# Replacements in a minibinder against NifW

The target was NifW, a nitrogenase-stabilizing/protective protein from Cyanophyceae. Its binding site was mostly helical, with hydrophobic side chains set among polar and charged ones.

Target sequence: MVGTLSEFQKLTDAEQYFDFFDLAYDPQVVNINRLHILKKFSQSLEEIDTKFVEAAEEQKLSFYREALENSYATLQTSNAIEQKLFKVFHQKPQNIVMLSDIGTDEEDE

Starting minibinder, 76 residues: SPELDGLSIEELLRKLKEAYDNYTEESEERIERIIDKLEEKIENGEKFSEEEWYNFMFYAIRFYGRVIRRRARKAQ

All structures and binding effects here were predicted by a model, and experiments might show otherwise.

At the start, binder helix 3 lay across target Leu35 and Leu38 and ran toward Phe8 and Gln9, while helix 2 met target Lys39, Ile81 and Leu85. Each mutant was made from the best design so far, called the parent, and compared with it. Replacements always refer to the binder.

## W53Y

W53Y, in helix 3, outperformed the starting design in silico and became the parent. Trp53 had rested against target Phe89, whereas Tyr53 met target Leu85 and Val88. The smaller aromatic ring may have fitted this hydrophobic patch more easily.

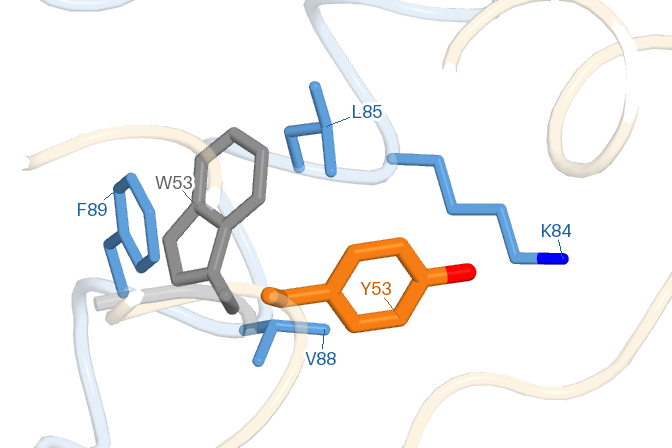
W53Y, with the old side chain in gray, the new one in orange, and target Leu85, Val88 and Phe89 in blue. Throughout, dashed lines are the polar contacts of just the one model drawn; the text counts only contacts that most of the models share.

## Y54L+Y64Q

Predicted binding was far weaker with Y54L+Y64Q, both in helix 3, so the parent was kept. Tyr64 had covered target Leu35, Leu38 and Lys39; Gln64 lost Leu35 and hydrogen-bonded to target Ser42. Position 54 moved from target Lys92 and Leu99 to Asn95 and Ile96, and the binder shifted, bringing its Glu50 against target Phe89. Losing the ring over the leucines was a plausible cost, although neither replacement was tested alone.

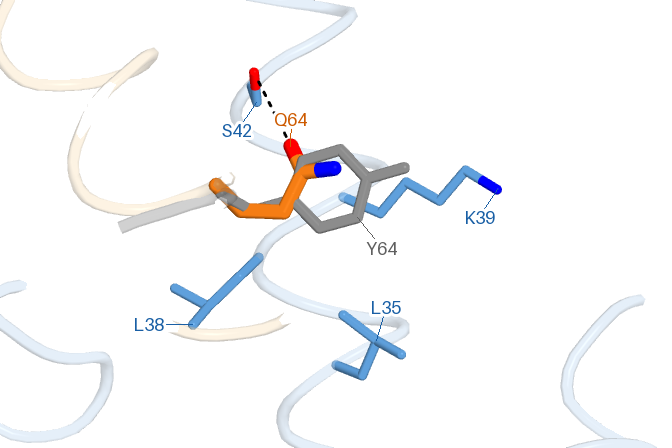
Y64Q beside target Leu35, Leu38, Lys39 and Ser42.

## I61N+Y64D

I61N+Y64D underperformed the parent by a wide margin in silico and was discarded. On helix 3, Ile61 had touched target Arg34 and Leu35, next to the patch under Tyr64. The mutant could not be placed reliably on the target, so its contacts were unknown. An amide and a carboxylate probably made poor substitutes for two bulky side chains facing leucines.

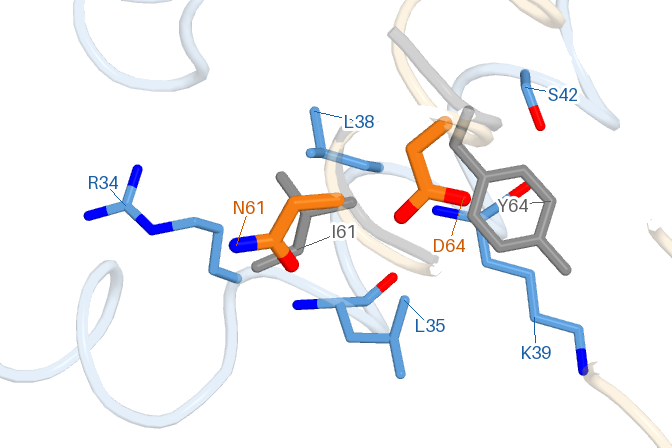
I61N+Y64D laid onto the parent's pose, near target Arg34, Leu35, Leu38 and Lys39.

## I61S+G65L

With I61S+G65L, predicted binding was far stronger, and both helix 3 replacements were carried forward. Gly65 had only grazed target Tyr17, but Leu65 reached Thr12, Asp13, Tyr17 and Leu38. Ser61 kept target Arg34 and gave up Leu35. The binder also moved, and its Glu39 met target Ile81. Leucine likely filled space that glycine had left empty, and it generally favors a helix more, but its contribution was not separated from that of Ser61.

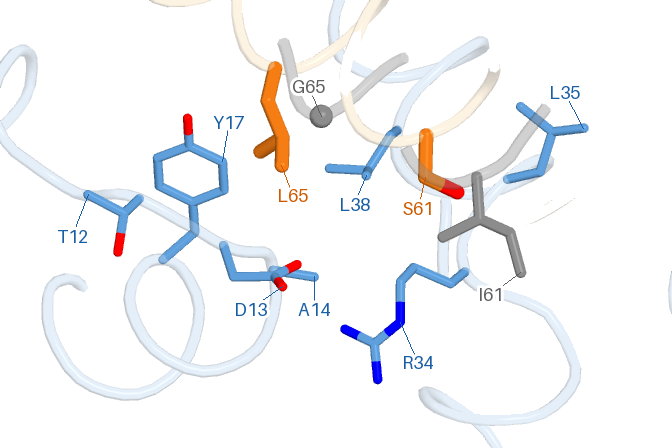
I61S+G65L among target Thr12, Asp13, Tyr17, Arg34, Leu35 and Leu38.

## I42V+R71L

The I42V+R71L mutant outperformed the parent in silico and took its place. In helix 2, Val42 kept the isoleucine's contacts with target Ile81 and Leu85. In helix 3, Arg71 had hydrogen-bonded to target Ser42 and formed a salt bridge with Glu46; Leu71 instead lay against target Leu45 and Glu46. Nonpolar contact may have been worth more than polar bonds that compete with water, though Val42 could also have contributed.

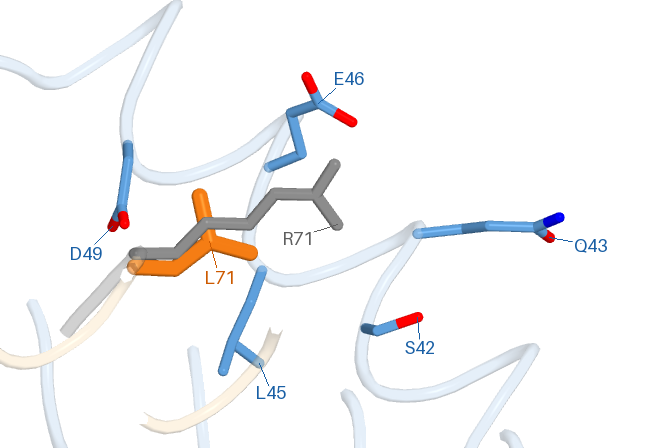
R71L near target Ser42, Leu45 and Glu46.

## E39D+L65V

E39D+L65V left predicted binding about the same, and the parent stayed. Asp39 in helix 2 held the salt bridge to target Lys39 but lost Ile81. Val65 retained target Thr12 and Leu38 without reaching Asp13 or Tyr17. As the binder shifted, its Arg69 hydrogen-bonded to the backbone of target Gln9, while its Glu50 and Tyr53 left target Phe89 and Leu85, respectively. A smaller hydrophobic residue at 65 apparently sufficed.

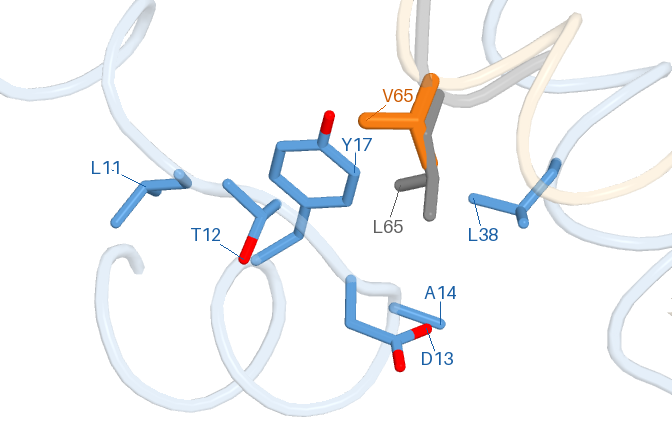
L65V beside target Thr12, Asp13, Tyr17 and Leu38.

## E11D

E11D matched the parent in silico and was not kept. Neither acidic side chain at this helix 1 position made lasting contact with the target, which probably explained the indifference.

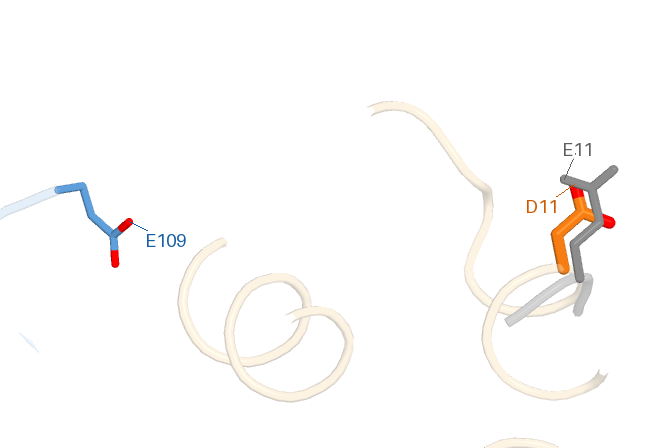
E11D shown with target Glu109.

## E39D+E50K

Predicted binding hardly changed with E39D+E50K, so neither replacement was adopted. Asp39 again preserved the salt bridge to target Lys39 and lost Ile81, while Lys50 in helix 3 came away from target Phe89. In the altered pose, binder Val42 lost target Leu85, and binder Tyr53 lost both Leu85 and Phe89. The contacts did not explain why these losses cost so little.

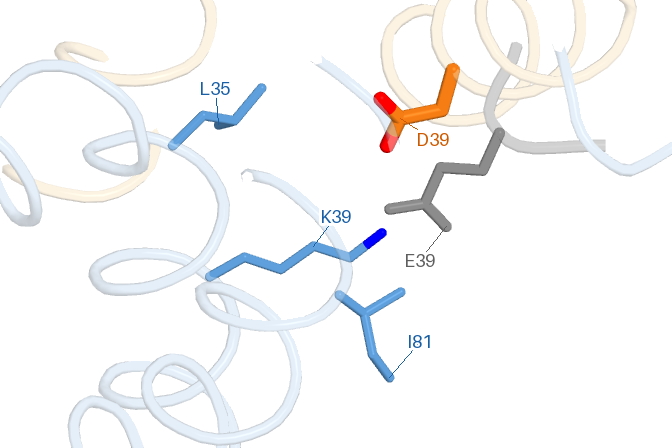
E39D near target Leu35, Lys39 and Ile81.

## Y53V

Y53V performed on a par with the parent in silico, and Tyr53 was retained. Valine touched target Leu85 and Phe89, as tyrosine did in this parent. Binder Phe56 moved from target Leu35 to Leu85, and binder Met57 and Leu65 lost target Leu35 and Thr12, respectively. Position 53 seemed able to serve this hydrophobic patch without a ring.

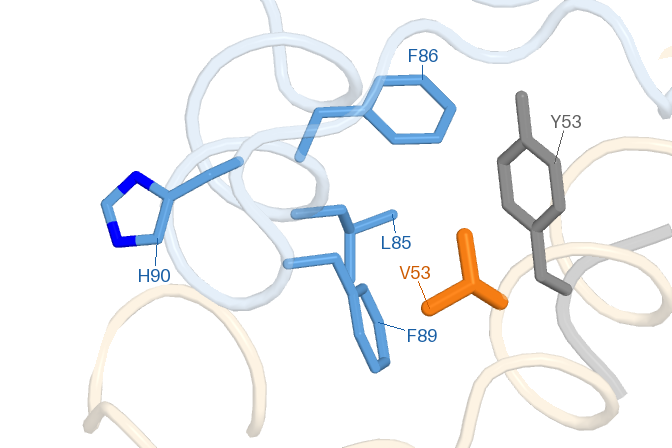
Y53V beside target Leu85, Phe86, Phe89 and His90.

## S61T+R69L

S61T+R69L made no clear difference to predicted binding and was set aside. Thr61 added target Leu35 and Leu38 to the Arg34 contact, and Leu69, further along helix 3, leaned on target Gln9 as arginine had. Binder Ala72 and Gln76 gained hydrogen bonds to target Gln9 and Ser6, while binder Phe56 left Leu35. These small changes may have balanced out.

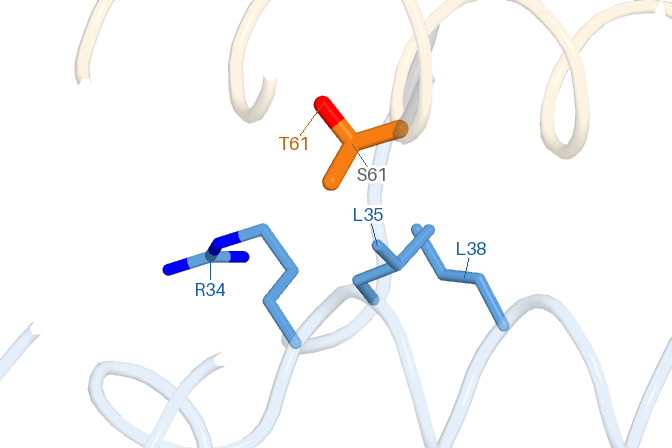
S61T next to target Arg34, Leu35 and Leu38.

## E50K

On its own, E50K was level with the parent in silico and was not carried forward. Lys50 touched target Phe89 just as Glu50 had, suggesting that the sign of the charge mattered little beside this ring.

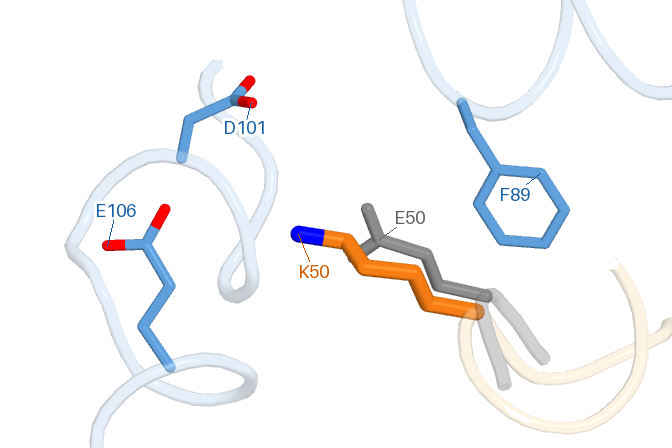
E50K with target Phe89, Asp101 and Glu106.

## F48N+Q76I

For F48N+Q76I, both in binder loops, predicted binding was essentially unchanged, and the parent remained. Residue 48 only brushed target Phe89 in either form, and Ile76 kept the glutamine's contacts with target Leu5 and Ser6. Both positions appeared to tolerate a change in polarity.

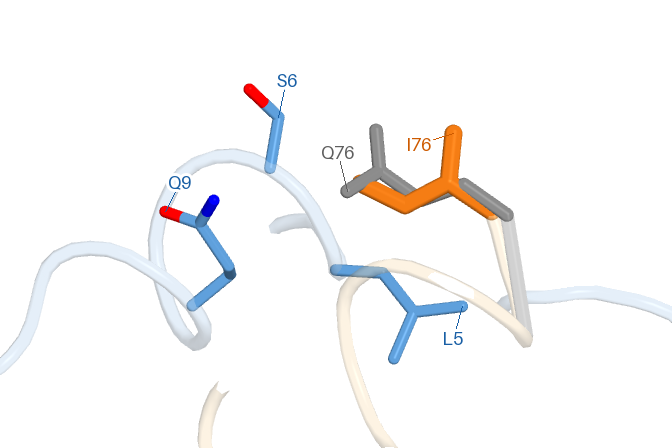
Q76I near target Leu5, Ser6 and Gln9.

## E10N+E50H

E10N+E50H neither outperformed nor underperformed the parent in silico and was dropped. Position 10 in helix 1 had no stable target partner before or after. His50 took over the contact with target Phe89, another hint that this position was permissive.

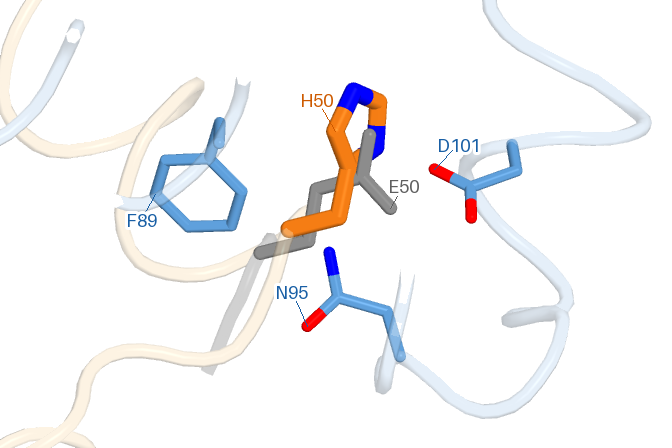
E50H with target Phe89, Asn95 and Asp101.

## A60Q+R73T

A60Q+R73T, both in helix 3, gave weaker predicted binding and was rejected. Gln60 still met target Leu35, and residue 73 remained at the fringe of target Gln9. However, the binder shifted, its Asp36 lost the salt bridge to target Lys39, and its Phe56 lost Leu35. The longer, polar glutamine may have crowded a close fit, though an effect of Thr73 could not be excluded.

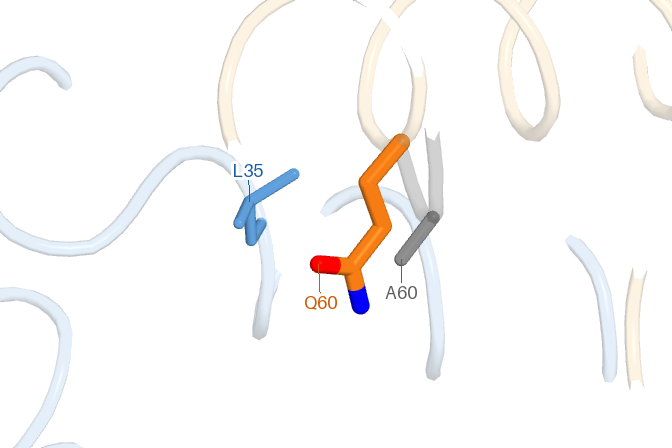
A60Q against target Leu35.

## E50D+S61N

Predicted binding for E50D+S61N was similar to that of the parent, which was kept. Asp50 lost target Phe89, and binder Phe48 settled against that ring instead. Asn61 reached beyond target Arg34 to Leu35 and Leu38 and hydrogen-bonded to the Leu35 backbone. Its tolerance here pointed to Asp64 as the likelier problem in I61N+Y64D, although the parents differed.

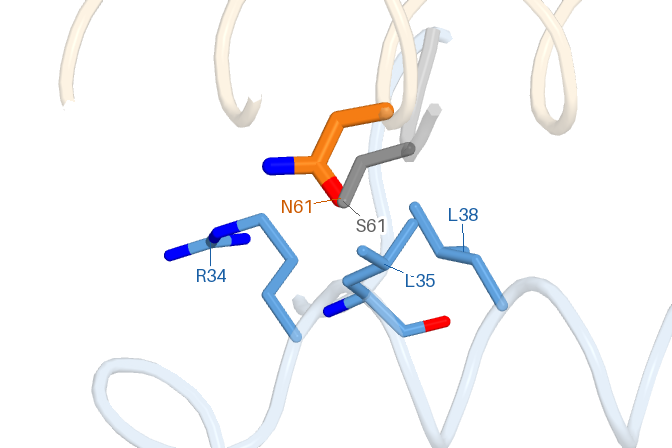
S61N beside target Arg34, Leu35 and Leu38.

## I68H

I68H, in helix 3, roughly equalled the parent in silico and was not adopted. Ile68 had sat among target Phe8, Tyr17, Phe41, Ser42 and Leu45. His68 exchanged Phe8 for Leu38 and hydrogen-bonded to Tyr17, Ser42 and the Leu38 backbone. Binder Tyr53 and Tyr54 also picked up target His90. The new hydrogen bonds may have offset the cost of burying a polar ring.

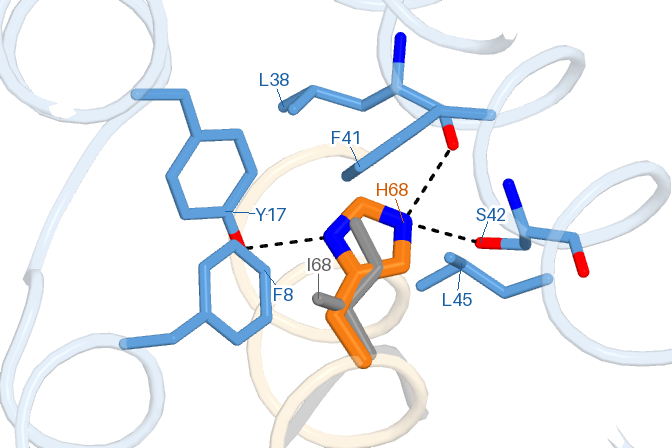
I68H among target Phe8, Tyr17, Leu38, Phe41, Ser42 and Leu45.

## F48I+Q76R

With F48I+Q76R, predicted binding stayed about level, and the parent was retained. Ile48 reached target Leu85, whereas phenylalanine had only skimmed Phe89, and Arg76 stayed against target Leu5 and Ser6. Binder Tyr54 gained a hydrogen bond to target His90. These added contacts at the edge of the site seemed to count for little.

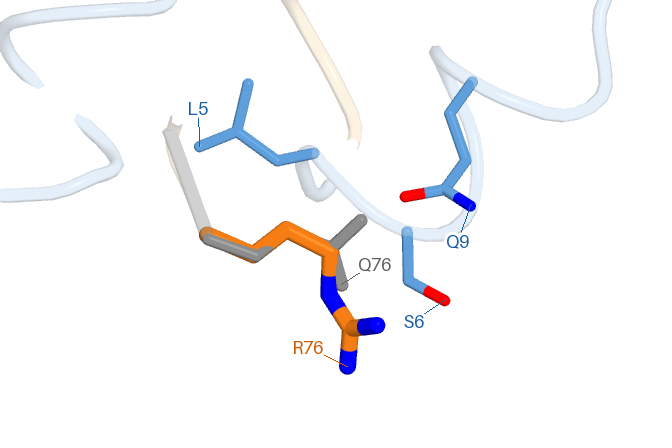
Q76R near target Leu5, Ser6 and Gln9.

## I42V+W53Y+I61S+G65L+R71L

The best design overall carried I42V+W53Y+I61S+G65L+R71L. Its predicted binding was far stronger than that of the starting design, and its interface was modelled with confidence.

Final sequence: SPELDGLSIEELLRKLKEAYDNYTEESEERIERIIDKLEEKVENGEKFSEEEYYNFMFYASRFYLRVIRRLARKAQ

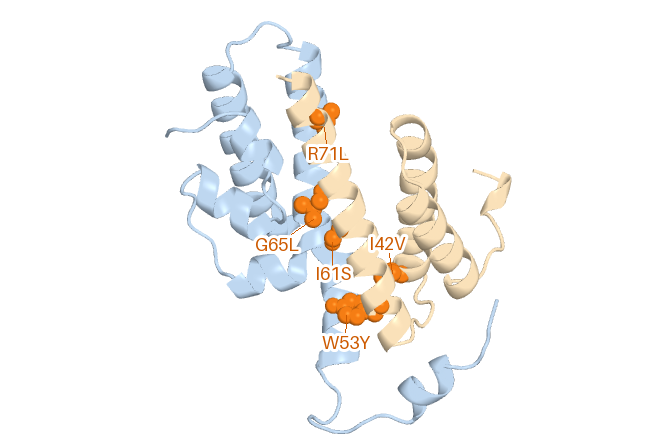
The whole final complex, with the target in pale blue, the binder in pale orange and the replaced side chains as orange spheres.

## What the predictions favored against NifW

The predictions favored a largely hydrophobic face on binder helix 3. Ala60 and Tyr64 lay over target Leu35, with Phe56 and Met57 of the binder alongside. Binder position 65 suited leucine or valine against target Thr12 and Leu38, paired with serine, threonine or asparagine at 61. The pocket at target Tyr17, Phe41 and Leu45 accepted isoleucine or a hydrogen-bonding histidine at binder position 68. Leu71, introduced together with Val42, extended the nonpolar face. At binder position 53, tyrosine was preferred to tryptophan, and valine later did about as well.

On helix 2, the favored designs kept acidic residues at 36 and 39 beside target Lys39, and an aliphatic residue at 42 beside target Ile81 and Leu85. The replacements tried at binder positions 10, 11, 48, 50, 69 and 76 made little predicted difference.

The predictions argued against swapping binder Tyr64 for a smaller polar or acidic residue and, more tentatively, against a long polar side chain at 60. Both cautions came from double mutants, so neither was pinned to a single replacement.